Engineer: The target is peptide chain release factor 2 from an unclassified Colwellia, possibly just one domain of it: MDDSDLDISICKGEYSHIGSVETGVKITHRATGITVSSLKKKSQYTNKVIAMELLEIELSKRLENNV

The starting binder is an antibody Fv: VH: QVQLVQSGAEVKKPGSSVKVSCKASGGDDDNFAIGWVRQAPGQGLEWVGSVNPYFDYTNYARKFQGRVTITADKSSNIAYMELTSLRFEDTAVYYCARLSRRFDERRFRLGGFYMDVWGQGTTVTVSS VL: QSALTQPPSASGSPGQSVTISCTGTYNDNFDKNDVSWYQQHAGKVPKLMIFENSKRPSGVPDRFSGSKSGNTASLTVSGLQAEDEADYYCSSSAGLSHDIVFGGGTKLTVL

The two are predicted to dock like this:
Amino acid sequence: MDDSDLDISICKGEYSHIGSVETGVKITHRATGITVSSLKKKSQYTNKVIAMELLEIELSKRLENNV
Amino acid sequence: QVQLVQSGAEVKKPGSSVKVSCKASGGDDDNFAIGWVRQAPGQGLEWVGSVNPYFDYTNYARKFQGRVTITADKSSNIAYMELTSLRFEDTAVYYCARLSRRFDERRFRLGGFYMDVWGQGTTVTVSS
Amino acid sequence: QSALTQPPSASGSPGQSVTISCTGTYNDNFDKNDVSWYQQHAGKVPKLMIFENSKRPSGVPDRFSGSKSGNTASLTVSGLQAEDEADYYCSSSAGLSHDIVFGGGTKLTVL
């Protein structure tokens, strides 16, 4: 995957407050339409890592179920 | 900072089961995943499988499919590895380790997993 | 079955450099996967020495270096010291990133 394969957006997470940096991360894989998010961690960076890992997991499930 | 403390040594008979625990303490537990690695006497490191408590996602090495169950309790920060139908060749030290990875901005992808924190190991002996 | 091939042993004298190889055997994606290296002294738990092919964790001396080119990763230990005598394992993914594998290990002897 590279930058052109993904839509990454920053959104309100559980640690986002008015006047502070938004911490949530949402990722859409353009080719499949798979959308994942991570909202529960304190840092945007940690939420990005988690969302990316969720996407990897969802893509691997599709490969395993491709019969 | 983060420490992994495993349950004590076990002596088991062939055909029985063992459940090893791994408690994480310290740190803030961000991005927490636990891998299990075993080492038979005089042998190398062998992957068993992993759990990510955030997703309740598990991965099992093919050799252990059907005999291993890896679980985690998010509320207590304890991971478990249960191995059933024990054989003499299952005699080994069983390690838990924190699986870590980073986002690589240059490649715009996740880097590979690495095991940066290890438990002390749990010796499991299978004997009659 | 994805396995990583390491030489079973390596040796060098104090002050010399030794390179330990790690070669992908069944994984066409090895050139895309990151390699990590672990040191294990006899009777001790493994310790991470290198991650992401060439990165050192805090506290690992810079005489430990890692590289990867094509289907082969390398750990180089320069300025060998007696405490470097240990087993060394490479690790990477097999297929998807969650399928972890280890090399067979290399026993490094310091003469």
């Amino acid at each position: 995957m590279d930058d052109s394969d993904l839509d990454i957006s920053i959104c309100k997470g559980e640690y986002s407050h008015i006047g502070s940096v938004e911490t949530g991360v949402k990722i859409t894989h353009r080719a499949t339409g798979i959308t994942v998010s991570s909202l529960k961690k304190k840092s945007q960076y940690t939420n990005k890592v988690i969302a990316m890992e969720l996407l990897e997991i969802e893509l691997s499930k599709r490969l395993e179920n491709n019969v | 900072q983060v420490q992994l403390v495993q349950s004590g040594a076990e002596v088991k008979k062939p055909g029985s089961s063992v459940k090893v625990s791994c408690k994480a303490s310290g740190g803030d537990d961000d991005n927490f995943a636990i891998g299990w690695v075993r080492q038979a006497p005089g042998q190398g490191l062998e992957w068993v499988g992993s759990v990510n408590p955030y997703f309740d996602y598990t991965n099992y090495a093919r050799k252990f499919q059907g005999r291993v169950t890896i679980t985690a309790d998010k509320s207590s920060n304890i991971a478990y590895m249960e191995l059933t139908s024990l054989r003499f060749e299952d005699t080994a030290v069983y390690y838990c380790a924190r699986l870590s990875r980073r986002f690589d901005e240059r490649r715009f992808r996740l880097g590979g997993f690495y095991m940066d924190v290890w438990g002390q190991g749990t010796t499991v002996t299978v004997s009659s | 079955q994805s396995a990583l091939t390491q030489p079973p042993s390596a040796s060098g004298s104090p002050g010399q450099s030794v390179t330990i190889s790690c070669t992908g055997t069944y994984n066409d994606n090895f050139d895309k996967n990151d390699v990590s290296w672990y040191q294990q002294h006899a009777g001790k738990v493994p310790k991470l020495m290198i991650f992401e092919n060439s990165k050192r964790p805090s506290g690992v001396p810079d005489r430990f270096s890692g590289s990867k080119s094509g289907n082969t990763a390398s750990l180089t230990v320069s300025g060998l010291q007696a405490e470097d005598e240990a087993d060394y394992y490479c690790s990477s993914s097999a297929g998807l990133s969650h399928d972890i594998v280890f090399g067979g290990g290399t026993k490094l002897t310091v003469l």

Where do they meet?

Analyst: All structures and outcomes here come from computation, not from measured binding. Numbering is sequential along each chain; H: and L: mark the binder's heavy and light chains, and target residues have no prefix.

The site is mostly helical. In CDR-H2, H:Tyr54, H:Phe55 and H:Tyr57 cover Ile50, Leu54 and Ile57. In CDR-H3, H:Phe103 and H:Leu110 meet Met52, while H:Phe108 reaches Leu6 and Ile8. Salt bridges join H:Asp30 to Lys41, H:Glu105 to Lys48, and H:Arg101 to Glu53 and Glu56. CDR-L3 also touches those glutamates and Ser60.

Engineer: What does tyrosine in place of L:His98 do?

Analyst: The modelled interface improves, and this variant becomes the template, the design that receives further edits. Histidine hydrogen-bonds to Glu53, whereas tyrosine rests against Ile57, and H:Tyr57 gains contacts with Lys61 and Glu64. A larger aromatic ring may suit this border between polar and nonpolar surface.

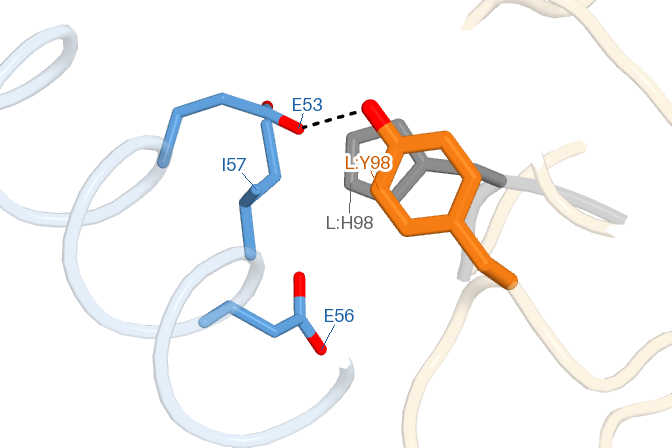
Tyrosine (orange) in place of L:His98 (gray), with the target's Glu53, Glu56 and Ile57 in blue. The close-ups each come from a single predicted structure, whose polar contacts are dashed; a bond that most other predictions lack is treated as absent in the text.

Engineer: And phenylalanine in place of L:Leu96?

Analyst: That is predicted to be damaging. In the template, leucine touches Glu56, Leu59, Ser60 and Leu63. The ring picks up Ile57 but leaves both target leucines, suggesting a poorer fit along the helix.

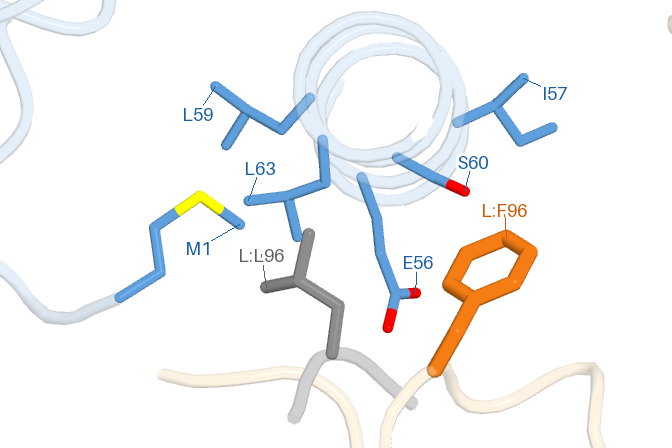
Phenylalanine in place of L:Leu96, shown with Glu56, Ile57, Leu59, Ser60 and Leu63.

Engineer: What about phenylalanine in place of H:Tyr57, with tyrosine in place of both H:Arg107 and H:Phe108?

Analyst: The modelled interface deteriorates sharply. H:Phe57 keeps Ile57 but loses Lys61 and, lacking a hydroxyl, the hydrogen bond to Glu64. H:Tyr107 grazes Asp2 and Asp3, where arginine has no lasting contact, and H:Tyr108 exchanges Lys48 for Leu6. No single edit can take the blame.

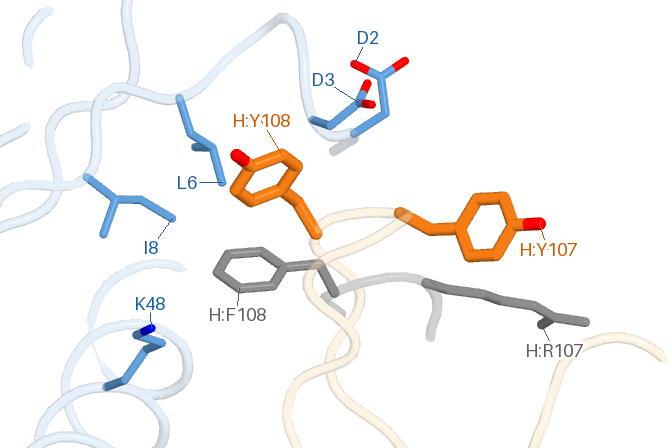
Tyrosine in place of both H:Phe108 and H:Arg107, with Asp2, Asp3, Leu6, Ile8 and Lys48.

Engineer: How does a variant fare with phenylalanine in place of H:Tyr57, proline in place of L:Leu96 and serine in place of L:Tyr98?

Analyst: It is computed to be unfavorable. H:Phe57 and L:Ser98 lose their predecessors' hold on Ile57, and proline retains only Glu56 from leucine's partners. The binder also shifts on the target, further blurring the individual effects.

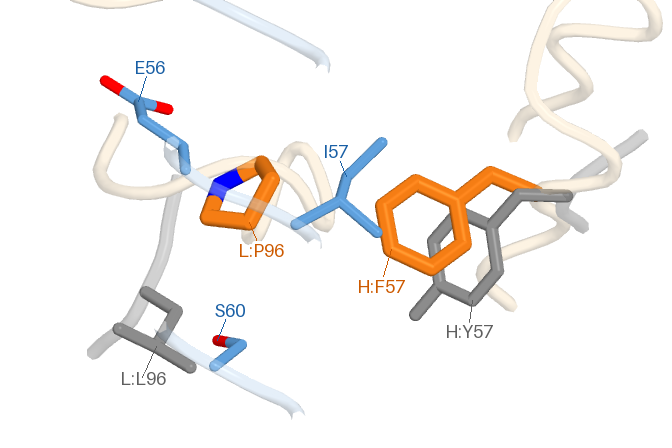
Proline in place of L:Leu96 and phenylalanine in place of H:Tyr57, near Glu56, Ile57 and Ser60, with the old binder overlaid on the new pose.

Engineer: What happens with tyrosine in place of H:Phe55?

Analyst: The edit is predicted to be damaging. Both rings lie against Ile50, Glu53, Leu54 and Ile57, and tyrosine adds a hydrogen bond to Glu53, so the contacts don't explain the result. Burying a hydroxyl in this largely nonpolar patch may cost more than the bond returns.

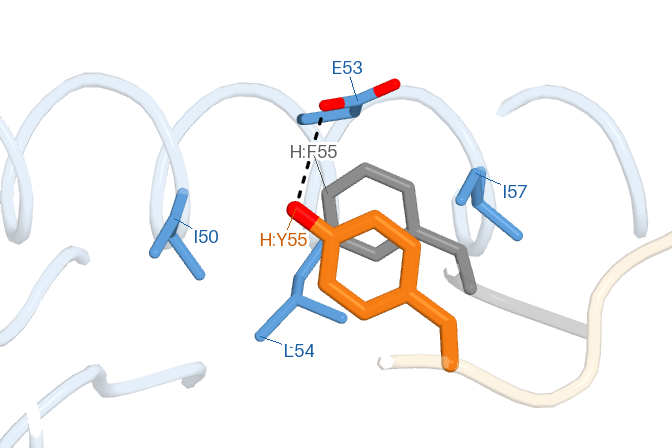
Tyrosine in place of H:Phe55, among Ile50, Glu53, Leu54 and Ile57.

Engineer: And lysine in place of L:Ser97?

Analyst: Here the modelled interface deteriorates. Serine hydrogen-bonds to Glu56 through both backbone and side chain. Lysine finds no stable partner despite the nearby acids, and H:Tyr57 loses Ile57, Lys61 and Glu64. The long, charged side chain probably fits poorly.

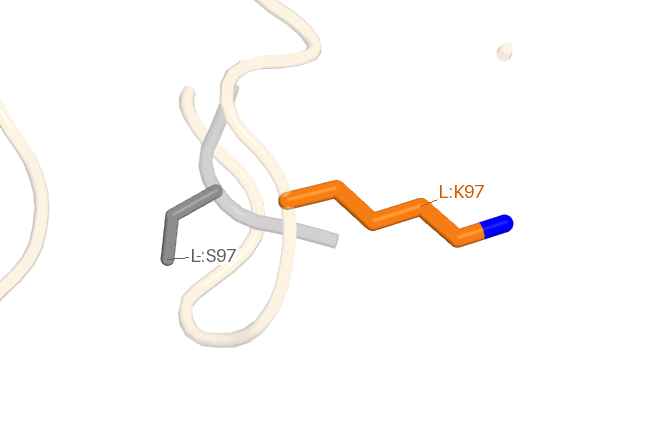
Lysine in place of L:Ser97, with the old binder overlaid on the new pose and no target residue close enough to draw.

Engineer: How about tryptophan in place of L:Tyr98?

Analyst: It is predicted to be tolerated, with no clear change, so the template keeps tyrosine. Either ring leans on Ile57. H:Phe103 gains Lys48 while L:Ser97 loses its backbone bond to Glu56, and the extra bulk brings no apparent benefit.

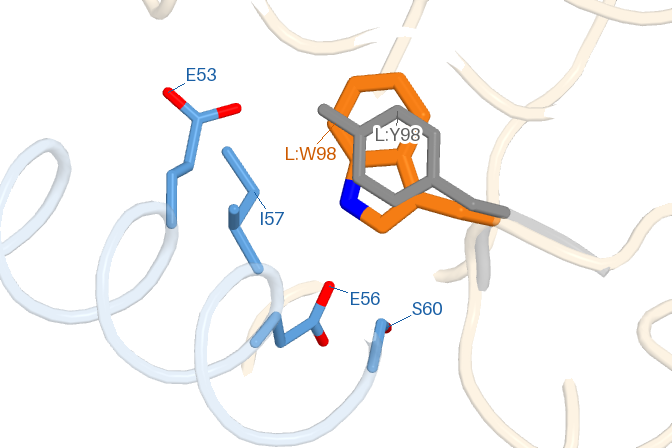
Tryptophan in place of L:Tyr98, beside Glu53, Glu56, Ile57 and Ser60.

Engineer: What comes of lysine in place of H:Arg101?

Analyst: That is computed to be strongly unfavorable. Arginine bridges Glu53 and Glu56, but lysine pairs only with Glu56, and H:Tyr57 loses Lys61 and Glu64. Since the charge is unchanged, arginine's broad guanidinium group is probably what matters.

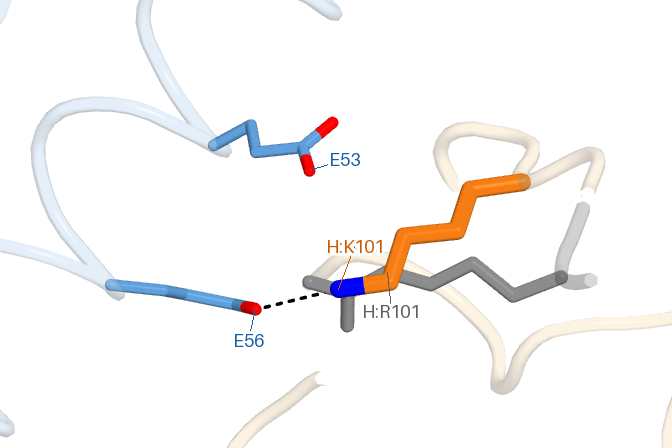
Lysine in place of H:Arg101, with Glu53 and Glu56.

Engineer: And valine in place of L:Leu96?

Analyst: This variant is predicted to be damaging. The shorter side chain keeps Ser60 but gives up Glu56, Leu59 and Leu63, and neighboring L:Ser97 loses its backbone bond to Glu56. In this version of the loop, leucine's reach seems useful.

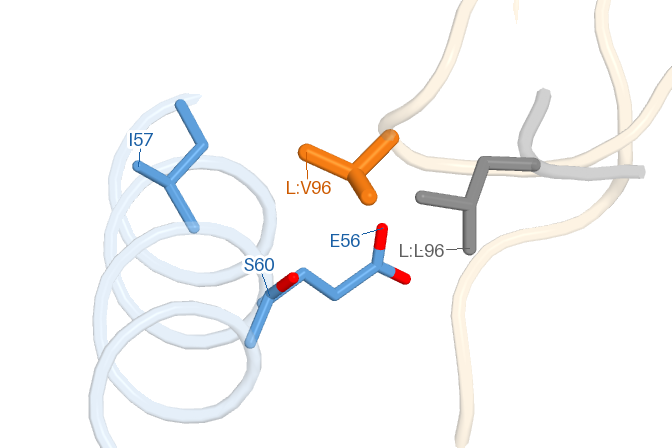
Valine in place of L:Leu96, near Glu56, Ile57 and Ser60, with the old binder overlaid on the new pose.

Engineer: What about valine in place of L:Ser97?

Analyst: It is predicted to be advantageous and joins the template. Serine's hydrogen bonds to Glu56 give way to packing against Glu56, Ile57 and Ser60, plus a backbone bond to Ser60. Glu53 loses its salt bridge with H:Arg101 but gains a hydrogen bond from H:Asn31. A compact nonpolar residue appears to seat the loop well against the helix.

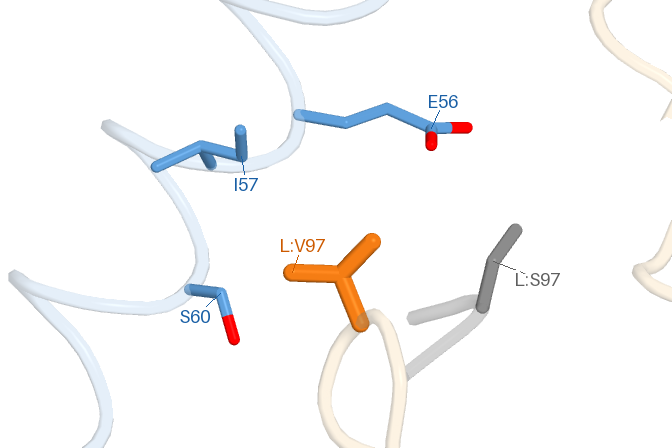
Valine in place of L:Ser97, alongside Glu56, Ile57 and Ser60.

Engineer: How does tyrosine in place of H:Asn31 fare?

Analyst: The modelled interface deteriorates greatly. Both residues touch Ile50 and hydrogen-bond to Glu53, so the local contacts offer no explanation. Elsewhere some contacts form, while H:Tyr57 loses Lys61, H:Phe103 loses Val49 and H:Glu105 loses Tyr45; perhaps the ring disturbs the wider fit.

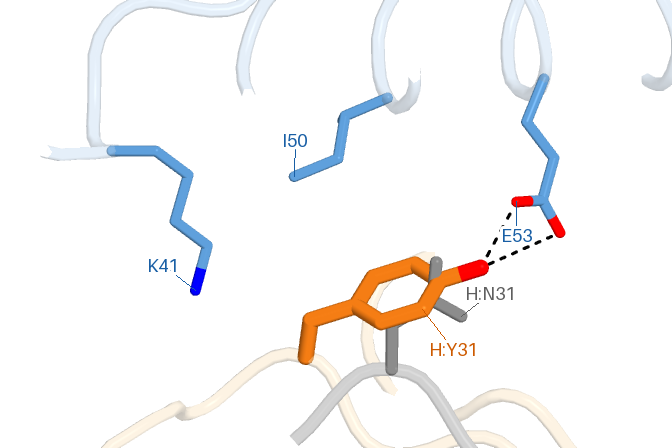
Tyrosine in place of H:Asn31, with Lys41, Ile50 and Glu53.

Engineer: And methionine in place of H:Tyr54?

Analyst: That is computed to be roughly neutral, leaving the template unchanged. Methionine keeps Ile50 but drops Lys41, and L:Val97 loses Ile57 and Ser60. Covering Ile50 may not require a ring at this position.

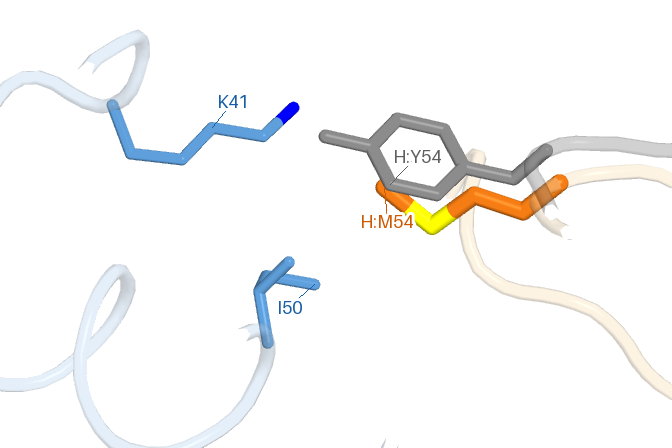
Methionine in place of H:Tyr54, beside Lys41 and Ile50.

Engineer: What about leucine in place of H:Phe113, serine in place of L:Leu96 and alanine in place of L:Val97 together?

Analyst: The combination is computed to be favorable, and all three enter the template. Neither residue at H:113 has a lasting target contact. Serine merely brushes Ser60, giving up leucine's contacts with Leu63 and Glu64, while alanine retains Glu56, Ile57 and the backbone bond to Ser60. H:Arg101 regains Glu53, H:Asn31 releases it, and L:Tyr98 trades Ile57 for a hydrogen bond to it. That rearrangement may explain the gain, but no edit is isolated.

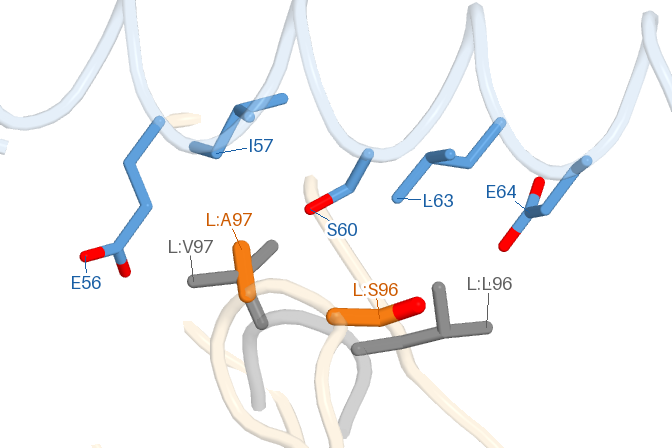
Alanine in place of L:Val97 and serine in place of L:Leu96, with Glu56, Ile57, Ser60, Leu63 and Glu64.

Engineer: And phenylalanine in place of H:Tyr57, glycine in place of H:Phe108 and threonine in place of L:Ser96?

Analyst: Together they are predicted to be severely damaging. H:Phe108 nestles among Asp3, Leu6, Ile8, Ile27, Lys48 and Met52, whereas glycine offers only a backbone hydrogen bond with Asp3. H:Phe57 keeps Ile57 and Lys61, and threonine, like serine, hardly reaches the target. The missing ring is a plausible cause, though the other edits may contribute.

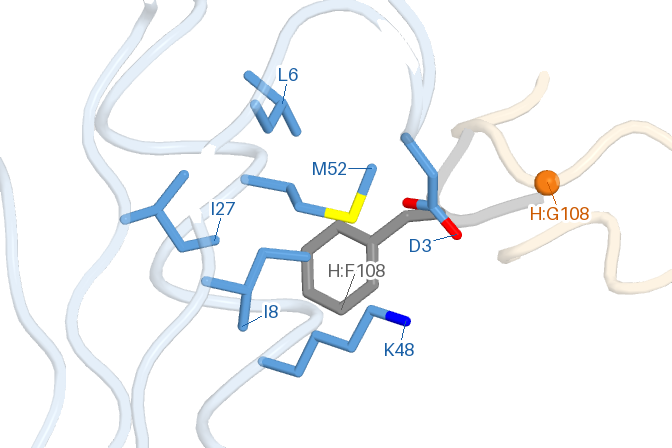
Glycine in place of H:Phe108, with Asp3, Leu6, Ile8, Ile27, Lys48 and Met52.

Engineer: What does arginine in place of L:Tyr98 do?

Analyst: It is computed to be highly unfavorable. Arginine replaces tyrosine's hydrogen bond to Glu53 with a salt bridge and touches Ile57. However, H:Tyr57 loses Lys61, H:Glu105 its packing against Lys48, and H:Arg107 a backbone bond with Asp3. Another positive charge may be poorly placed where H:Arg101 already engages Glu53.

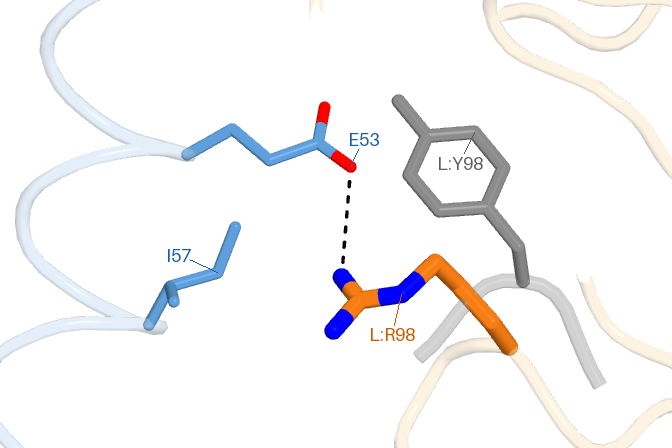
Arginine in place of L:Tyr98, near Glu53 and Ile57, with the old binder overlaid on the new pose.

Engineer: Which design comes out best overall?

Analyst: The template carrying H:Leu113, L:Ser96, L:Ala97 and L:Tyr98. Its modelled interface improves greatly on the start and is predicted with confidence.

Its sequence is: VH: QVQLVQSGAEVKKPGSSVKVSCKASGGDDDNFAIGWVRQAPGQGLEWVGSVNPYFDYTNYARKFQGRVTITADKSSNIAYMELTSLRFEDTAVYYCARLSRRFDERRFRLGGLYMDVWGQGTTVTVSS VL: QSALTQPPSASGSPGQSVTISCTGTYNDNFDKNDVSWYQQHAGKVPKLMIFENSKRPSGVPDRFSGSKSGNTASLTVSGLQAEDEADYYCSSSAGSAYDIVFGGGTKLTVL

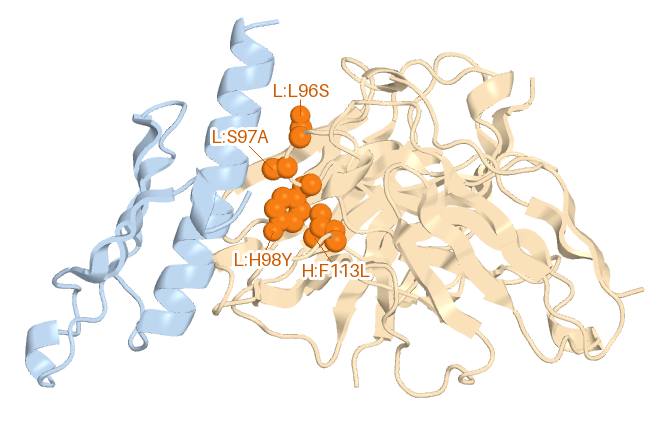
The final complex, with the target pale blue, the binder pale orange and side chains that differ from the start as orange spheres.

Engineer: So what does this target want from a binder?

Analyst: The predictions favor nonpolar cover for two patches: H:Phe55 over Ile50, Leu54 and Ile57, flanked by H:Tyr57 and either tyrosine or methionine at H:54; and H:Phe108 against Leu6, Ile8 and Ile27, joining H:Phe103 and H:Leu110 around Met52. They favor arginine at H:101 for Glu53 and Glu56. The salt bridges from H:Asp30 to Lys41, H:Glu105 to Lys48 and H:Arg107 to Asp2 are present, though none is tested alone.

In CDR-L3, they favor a small nonpolar residue at L:97 and a large aromatic at L:98. At L:96, leucine beats phenylalanine and valine, while serine has support only in combination.

They argue against lysine at H:101 or L:97, arginine at L:98, tyrosine at H:31 or H:55 and, less certainly, removing the H:108 ring. An added hydrogen bond or salt bridge does not by itself make a better modelled interface.